The target was a NusA-like transcription termination signal-binding factor from a Candidatus Aenigmatarchaeota archaeon, possibly a single domain of it. Its site comprised a helical face near the N-terminus, an adjoining strand and loops, and a helix end near the C-terminus.

Target sequence: MSVRDFDSNTINTMNLFEKHTHVSPRDCVLNENVYFVVEEGKAGLAIGKGGANIKKLQNLLKKRVRVFEHNANVVEFVKNMIPEAERVEANGTRVTVVIQQQDRGRVIGKGGENVKMIREILRRNSNVEELEVK

Starting minibinder, 80 residues: MNPEEEELIEGIKGLMARQTKRISEADKTDPVERRFLIRKTKRYIKVIEKIIEESENEKVRELAKKTREGLLKLLEKLES

This is the structural model for those sequences.
């Protein structure tokens, strides 16, 4: 998957997120969905009570919105992005995630789109170069 | 000025404010964090340069040029 260039839509999207959640995003990646990365401890505030903030953003953006919590510990960061993981192991710049077969479709996403964006987020926000989903 | 141009001005201001604050608060001794900040600043500069090239609105271009100068100064500090 090619990563879309950072453009004026991304600038406006980050501004909209901050306006409605009162959380400053660390990073934002756009494709069919919108993926926000927020600092550790901020995901609950960004999502809002009953998911209210995210539901509003999805309506305004006409896209599904995902919020991931950054963590300087790569294992924790991956667990935040793939809560389905039974096990996460890091070795240098390689991370391996073990998931149950029944969760693979959700984790991988249609056409591999979700896992591609998770890989891009890791590349931007950590030292991870390879993500293997077993 | 049309609503899209007004929204873009607010977006540019938000970009600069968020990046300035993040760099001021970051642990720049962490090489992963420093790399993230450098790369993000460079991506913002590219977007701002495209806005300067493409915008027909003088106020947008003026703000974008000032923002580019600010981002370049931030980048210089990060790379020094």
């Amino acid at each position: 998957m090619s990563v879309r260039d950072f453009d004026s839509n991304t600038i406006n999207t980050m501004n909209l997120f901050e306006k409605h959640t009162h959380v400053s995003p660390r990073d934002c990646v756009l494709n069919e969905n919108v993926y926000f990365v927020v600092e550790e401890g901020k995901a609950g505030l960004a999502i809002g009570k009953g998911g209210a903030n995210i539901k509003k953003l999805q309506n305004l953006l006409k896209k599904r919105v995902r919020v991931f919590e950054h963590n300087a510990n790569v294992v924790e960061f991956v667990k935040n992005m793939i809560p389905e993981a039974e096990r996460v192991e890091a070795n240098g710049t390689r991370v391996t995630v073990v998931i149950q077969q029944q969760d693979r479709g959700r984790v991988i996403g249609k056409g591999g789109e979700n896992v591609k964006m998770i890989r891009e987020i890791l590349r931007r926000n950590s030292n991870v170069e390879e993500l293997e989903v077993k | 000025m049309n609503p899209e141009e007004e929204e873009l001005i607010e977006g540019i201001k938000g970009l600069m404010a968020r990046q300035t604050k993040r760099i001021s608060e970051a642990d720049k001794t962490d090489p992963v964090e420093r790399r993230f900040l450098i790369r993000k600043t460079k991506r913002y500069i590219k977007v701002i340069e495209k806005i300067i090239e493409e915008s027909e609105n003088e106020k947008v271009r003026e703000l974008a040029k000032k923002t580019r100068e600010g981002l370049l100064k931030l980048l210089e500090k990060l790379e020094s």

All structures and outcomes here were computational predictions, and none was tested experimentally.

The binder's first helix lay along target Ile11, Asn12, Asn15 and Glu18, while its second reached target Phe6, Arg26, Asp27 and the stretch from Arg123 to Ser126. Each variant was built on and compared with the reference, the best design up to that point.

R43Q left the modelled interaction about as strong as before. Binder Arg43, on the second helix, had rested against target Phe6 and Arg124, close to the latter's positive charge. Glutamine only grazed Arg124, so relief from repulsion may have offset lost packing. The starting design remained the reference.

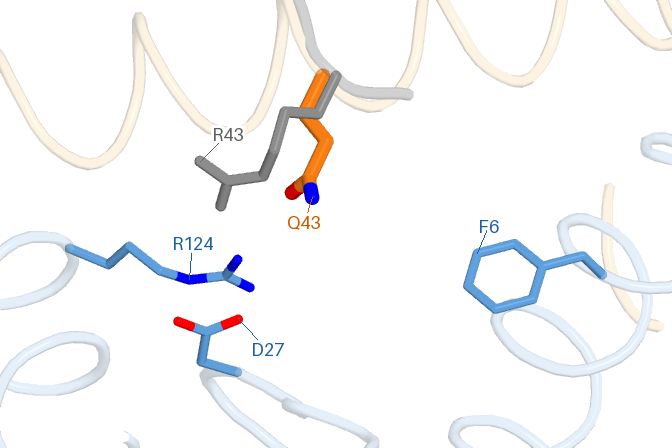
R43Q near target Phe6, Asp27 and Arg124, with the old side chain gray, the new one orange and target residues blue. Only one of the repeated predictions is pictured each time, with dashes for its possible hydrogen bonds; the text goes by what most predictions agree on, which may be fewer bonds.

Y44R made the modelled interaction much weaker. Binder Tyr44, on the second helix, had leaned on target Phe6, and with arginine the binder could not be placed reliably. A charged group probably suited this nonpolar patch poorly.

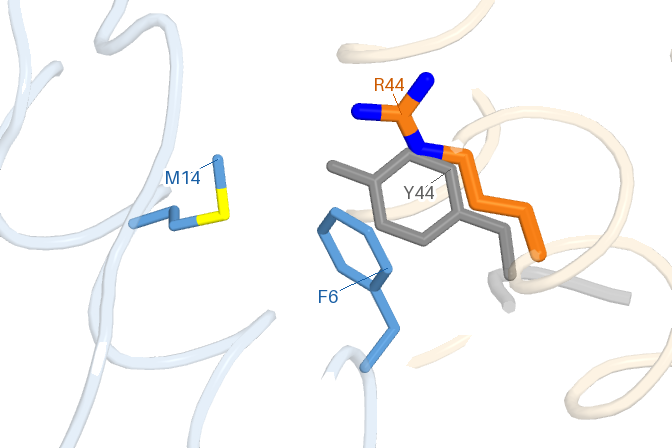
Y44R beside target Phe6 and Met14.

With F36H+R39Y, the modelled interaction weakened greatly. On the binder's second helix, Phe36 had covered target Arg26 and Asn125, and Arg39 had stood near the like-charged target Arg123. No dependable binding arrangement emerged, and neither substitution could be blamed individually.

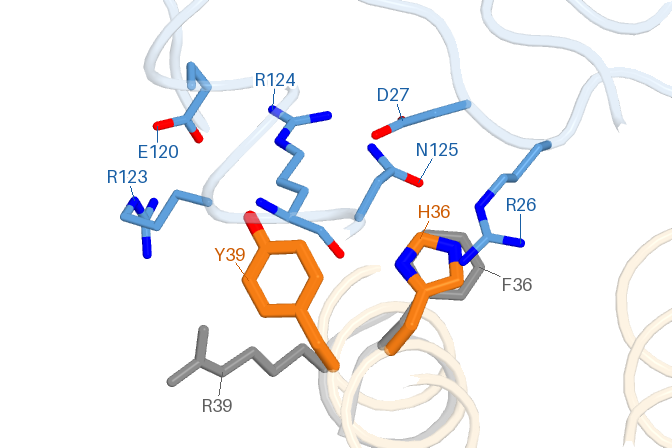
F36H+R39Y among target Arg26, Asp27, Arg123, Arg124 and Asn125.

F36W+I51Q also gave a much weaker modelled interaction. Tryptophan kept the contacts with target Arg26 and Asn125 and added a hydrogen bond to the latter. Further along that helix, glutamine gave up binder Ile51's light contact with target Ile11. Binder Glu7 lost target Asn12, and binder Arg18 lost target Asn15 and Pro25, suggesting that the first helix had shifted.

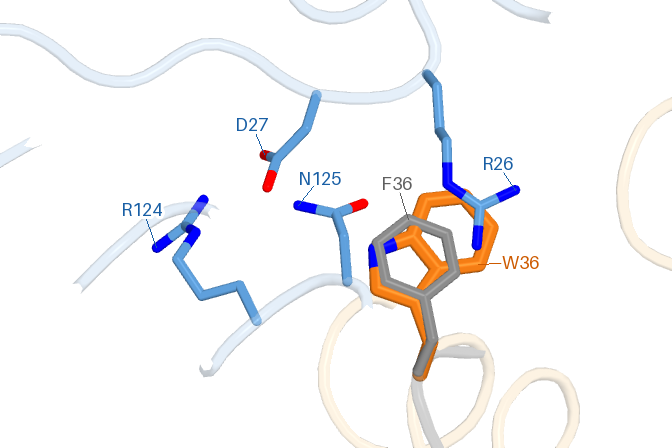
F36W beside target Arg26, Asp27, Arg124 and Asn125.

R22N alone weakened the modelled interaction sharply. From the first helix, binder Arg22 had formed a salt bridge with target Glu39, hydrogen-bonded to the backbone of target Pro25 and lain against target Arg26. The shorter, neutral asparagine merely brushed target Ser24, and binder Lys40 lost its salt bridge to target Asp27. Arginine's reach and charge apparently outweighed any repulsion from Arg26.

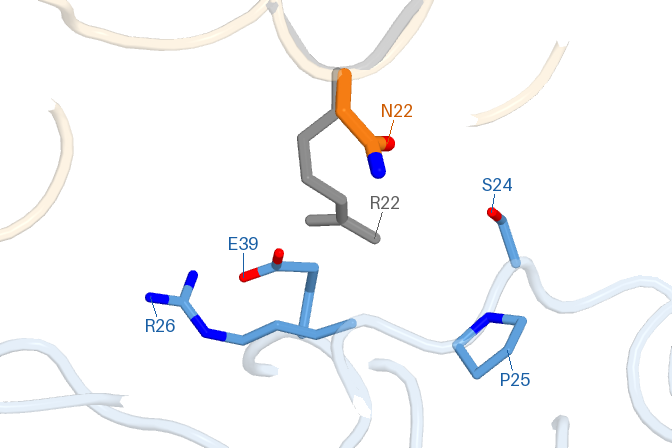
R22N near target Ser24, Pro25, Arg26 and Glu39.

The modelled interaction became far weaker with I12W+R39Y. Binder Ile12, on the first helix, had only skimmed target Ile11, and tyrosine again removed the positive charge near target Arg123. The binder's position became uncertain, so the contacts offered no explanation.

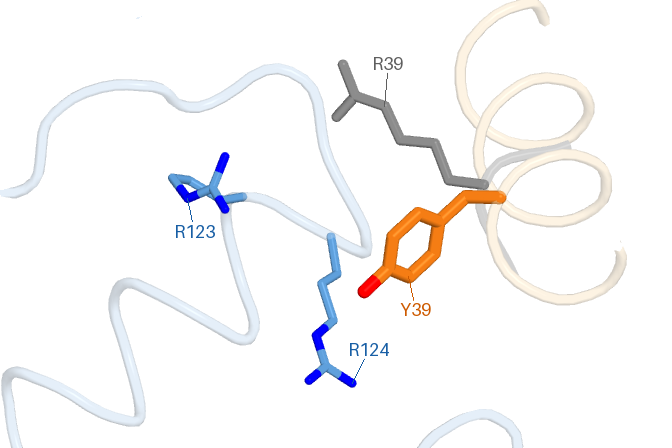
R39Y beside target Arg123 and Arg124.

E33A produced a far weaker modelled interaction. Binder Glu33, on the second helix, had made a salt bridge with target Arg26, which alanine could not supply, and no trustworthy complex was predicted. This single substitution suggested that the charge pair helped anchor the binder.

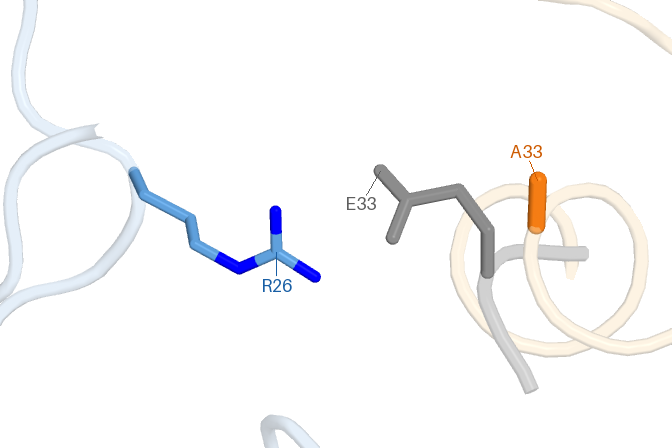
E33A opposite target Arg26.

E7M+Y44F strengthened the modelled interaction. On the first helix, methionine touched target Asn12 as glutamate had, but without a charge. Binder Phe44, lacking tyrosine's hydroxyl, retained target Phe6 and also reached target Met14. A less polar surface may have helped at either position, and this variant became the reference.

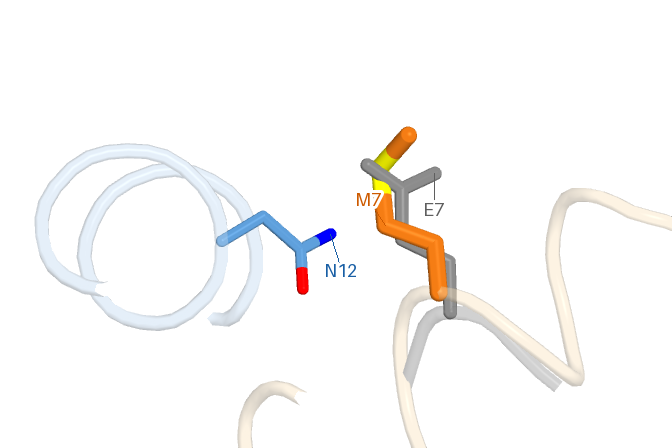
E7M next to target Asn12.

Under E10F+F44Y, the modelled interaction grew much weaker. Binder Glu10, on the first helix, had scarcely met target Asn15, whereas phenylalanine lay against it, and the binder backbone at positions 10 and 11 hydrogen-bonded to it. The restored tyrosine, however, lost target Phe6 and only grazed Met14. The new polar contacts evidently did not compensate for the other changes.

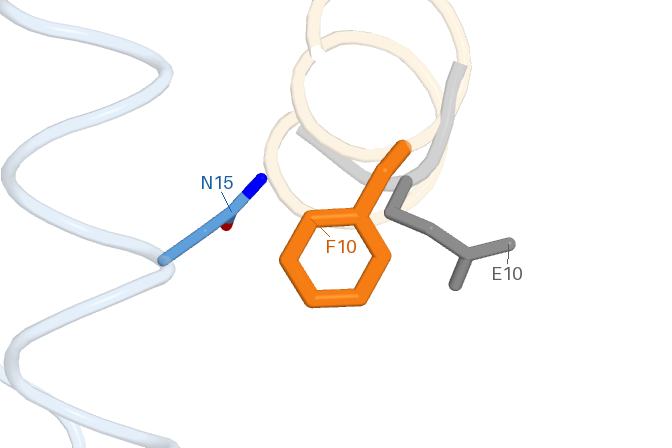
E10F beside target Asn15.

R35F+R39A weakened the modelled interaction severely. Binder Arg35, on the second helix, had donated a hydrogen bond to the backbone of target Ser126, something a phenyl ring cannot do. Alanine removed the like charge near target Arg123, yet the binder found no convincing placement. Either loss could have been responsible.

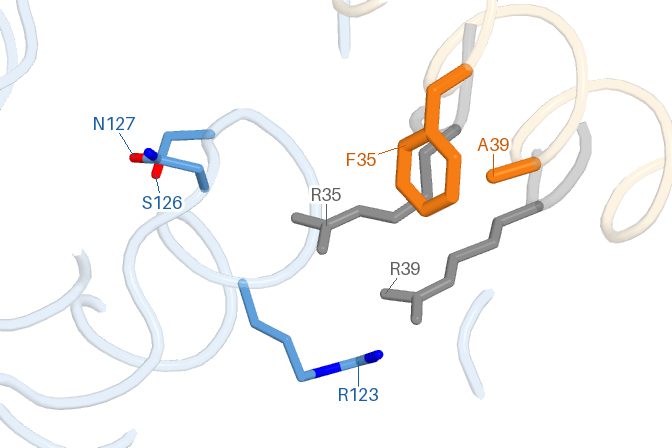
R35F+R39A near target Arg123, Ser126 and Asn127.

After M7T+F44M, the modelled interaction was essentially unchanged. Binder Thr7 still met target Asn12, while Met44 had no steady partner in place of target Phe6 and Met14. The contacts did not explain this tolerance, but the earlier gain seemed not to require methionine and phenylalanine specifically. The reference kept Met7 and Phe44.

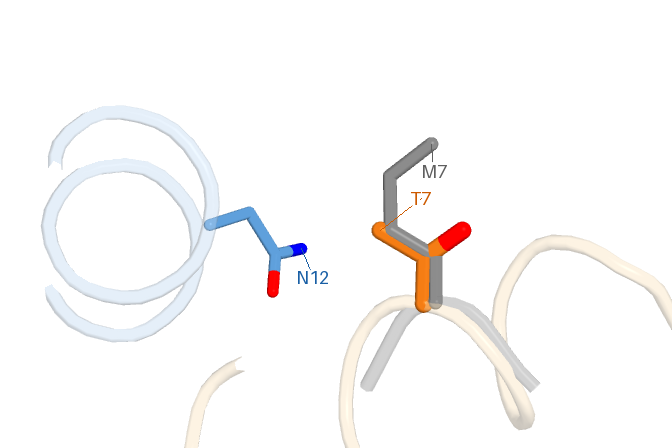
M7T next to target Asn12.

G11A made the modelled interaction stronger. Binder Gly11, on the first helix, had hardly touched target Ile11, Asn12 and Asn15, and alanine nestled against each. Binder Leu8 and Phe44 also gained contact with target Ile11. The methyl group probably filled a small gap, and alanine generally stabilizes helices better than glycine. The substitution joined the reference.

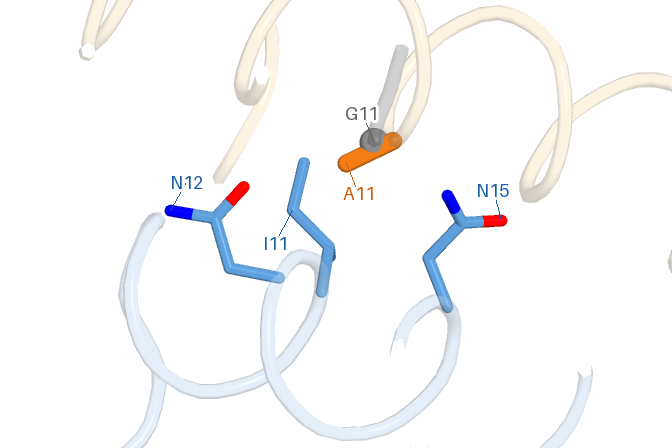
G11A against target Ile11, Asn12 and Asn15.

A much weaker modelled interaction followed E10L+R18H. Binder Leu10, like glutamate, only skimmed target Asn15. Binder Arg18, on the same helix, had made a salt bridge with target Glu18, hydrogen-bonded to Asn15 and touched Met14 and Ser24. Histidine, shorter and mostly neutral, offered just a hydrogen bond to Ser24. Binder Met7 and Ala11 also lost target Asn12, consistent with a loosened first helix.

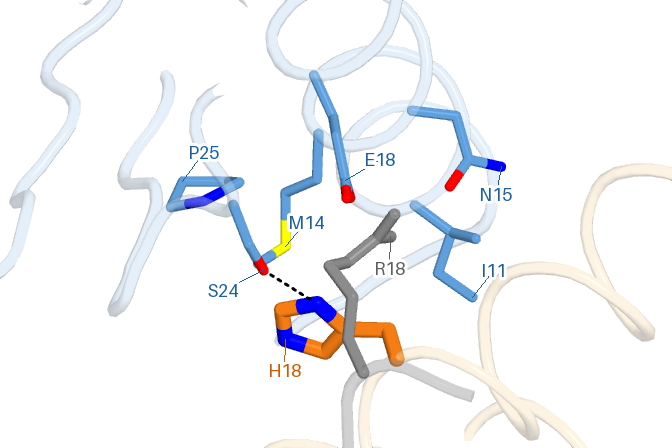
R18H among target Met14, Asn15, Glu18 and Ser24.

With E10D+V47A, the modelled interaction became stronger. Binder Asp10, although shorter than glutamate, hydrogen-bonded to target Asn15 and formed a salt bridge with target Lys19. On the second helix, Ala47 kept valine's contacts with target Phe6 and Asp7 but lost Ile11, and binder Arg22 lost its hydrogen bond to target Pro25. The new polar pairing was a plausible cause, though the substitutions were never separated. Both entered the reference.

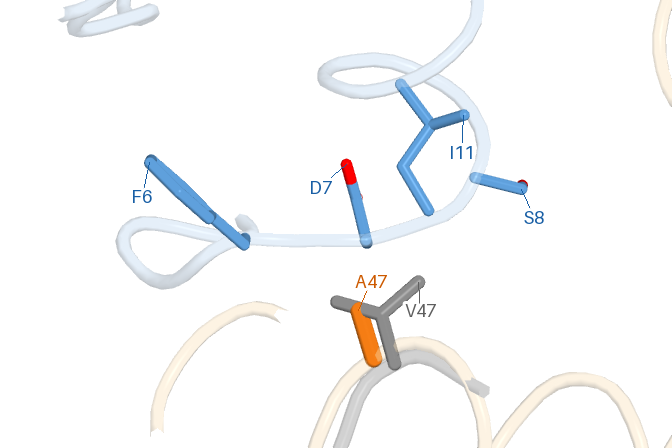
V47A near target Phe6, Asp7, Ser8 and Ile11.

V32I+E33A left the modelled interaction far weaker. Binder Val32, on the second helix, had sat against target Ser126, and neither new residue held a steady contact. The salt bridge to target Arg26 was gone again, and since E33A had been damaging alone, it may have accounted for the decline.

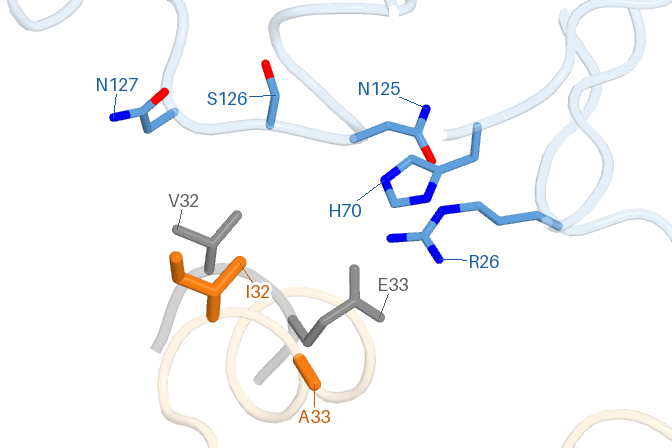
V32I+E33A near target Arg26, His70 and Ser126.

The modelled interaction weakened greatly with D10T+F36Q. Binder Thr10 lost the salt bridge to target Lys19 and only brushed Asn15. Binder Gln36 kept target Asn125 but left Arg26, whose flat guanidinium group can pair well with an aromatic ring, and binder Val32 slipped off target Ser126. Both helices gave up contacts, so the cause could not be assigned to one.

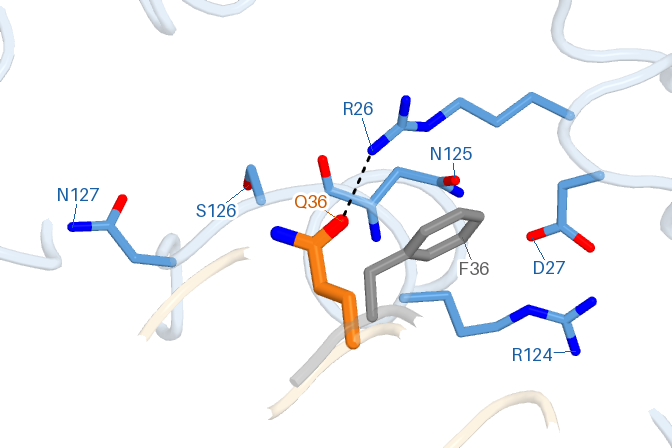
F36Q near target Arg26, Asn125 and Ser126.

R18T+E33K made the modelled interaction much weaker, and the binder had no reliable orientation. Threonine removed the binder's charged partner for target Glu18, while lysine put a positive charge where glutamate had paired with target Arg26. Giving up a salt bridge on each helix was a likely explanation.

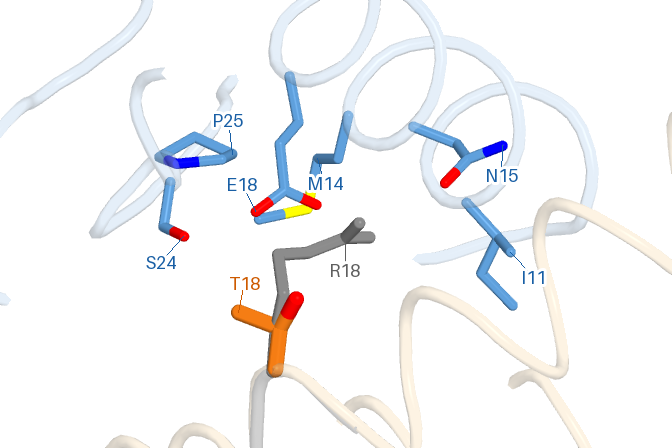
R18T, with the variant laid onto the earlier design's pose, near target Met14, Asn15, Glu18 and Ser24.

The best design overall carried E7M+E10D+G11A+Y44F+V47A. Its modelled interaction was far stronger than the starting design's, and its interface was predicted with confidence.

Final sequence: MNPEEEMLIDAIKGLMARQTKRISEADKTDPVERRFLIRKTKRFIKAIEKIIEESENEKVRELAKKTREGLLKLLEKLES

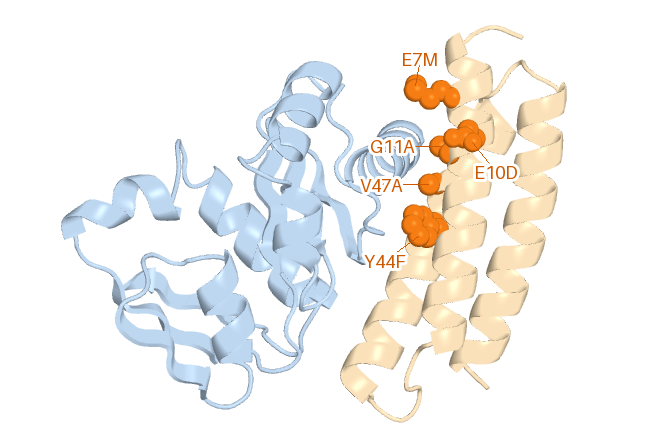
The whole final complex, with the target pale blue, the binder pale orange and side chains differing from the start as orange spheres.

The predictions favored a binder that matched the target's charges with both helices. Binder Glu33 opposite target Arg26 and binder Arg22 opposite target Glu39 were each supported by a single substitution. Binder Arg18 with target Glu18, Asp10 with target Asn15 and Lys19, and Arg35 with the target Ser126 backbone were supported only by paired substitutions. The same caution applied to keeping binder Phe36 over target Arg26 and Asn125.

Where the binder lay close to the target's N-terminal region, the predictions favored uncharged side chains: alanine over glycine at binder position 11, and phenylalanine at 44 beside target Phe6 and Met14. Alanine fitted at binder position 47, methionine or threonine at 7, and glutamine was tolerated at 43.

The changes to avoid were arginine at binder position 44 and shortening or neutralizing the salt-bridging residues at 18, 22 and 33. Nor was a nearby like charge reason enough to replace a residue: every variant lacking binder Arg39 had a much weaker modelled interaction, although each also carried another substitution.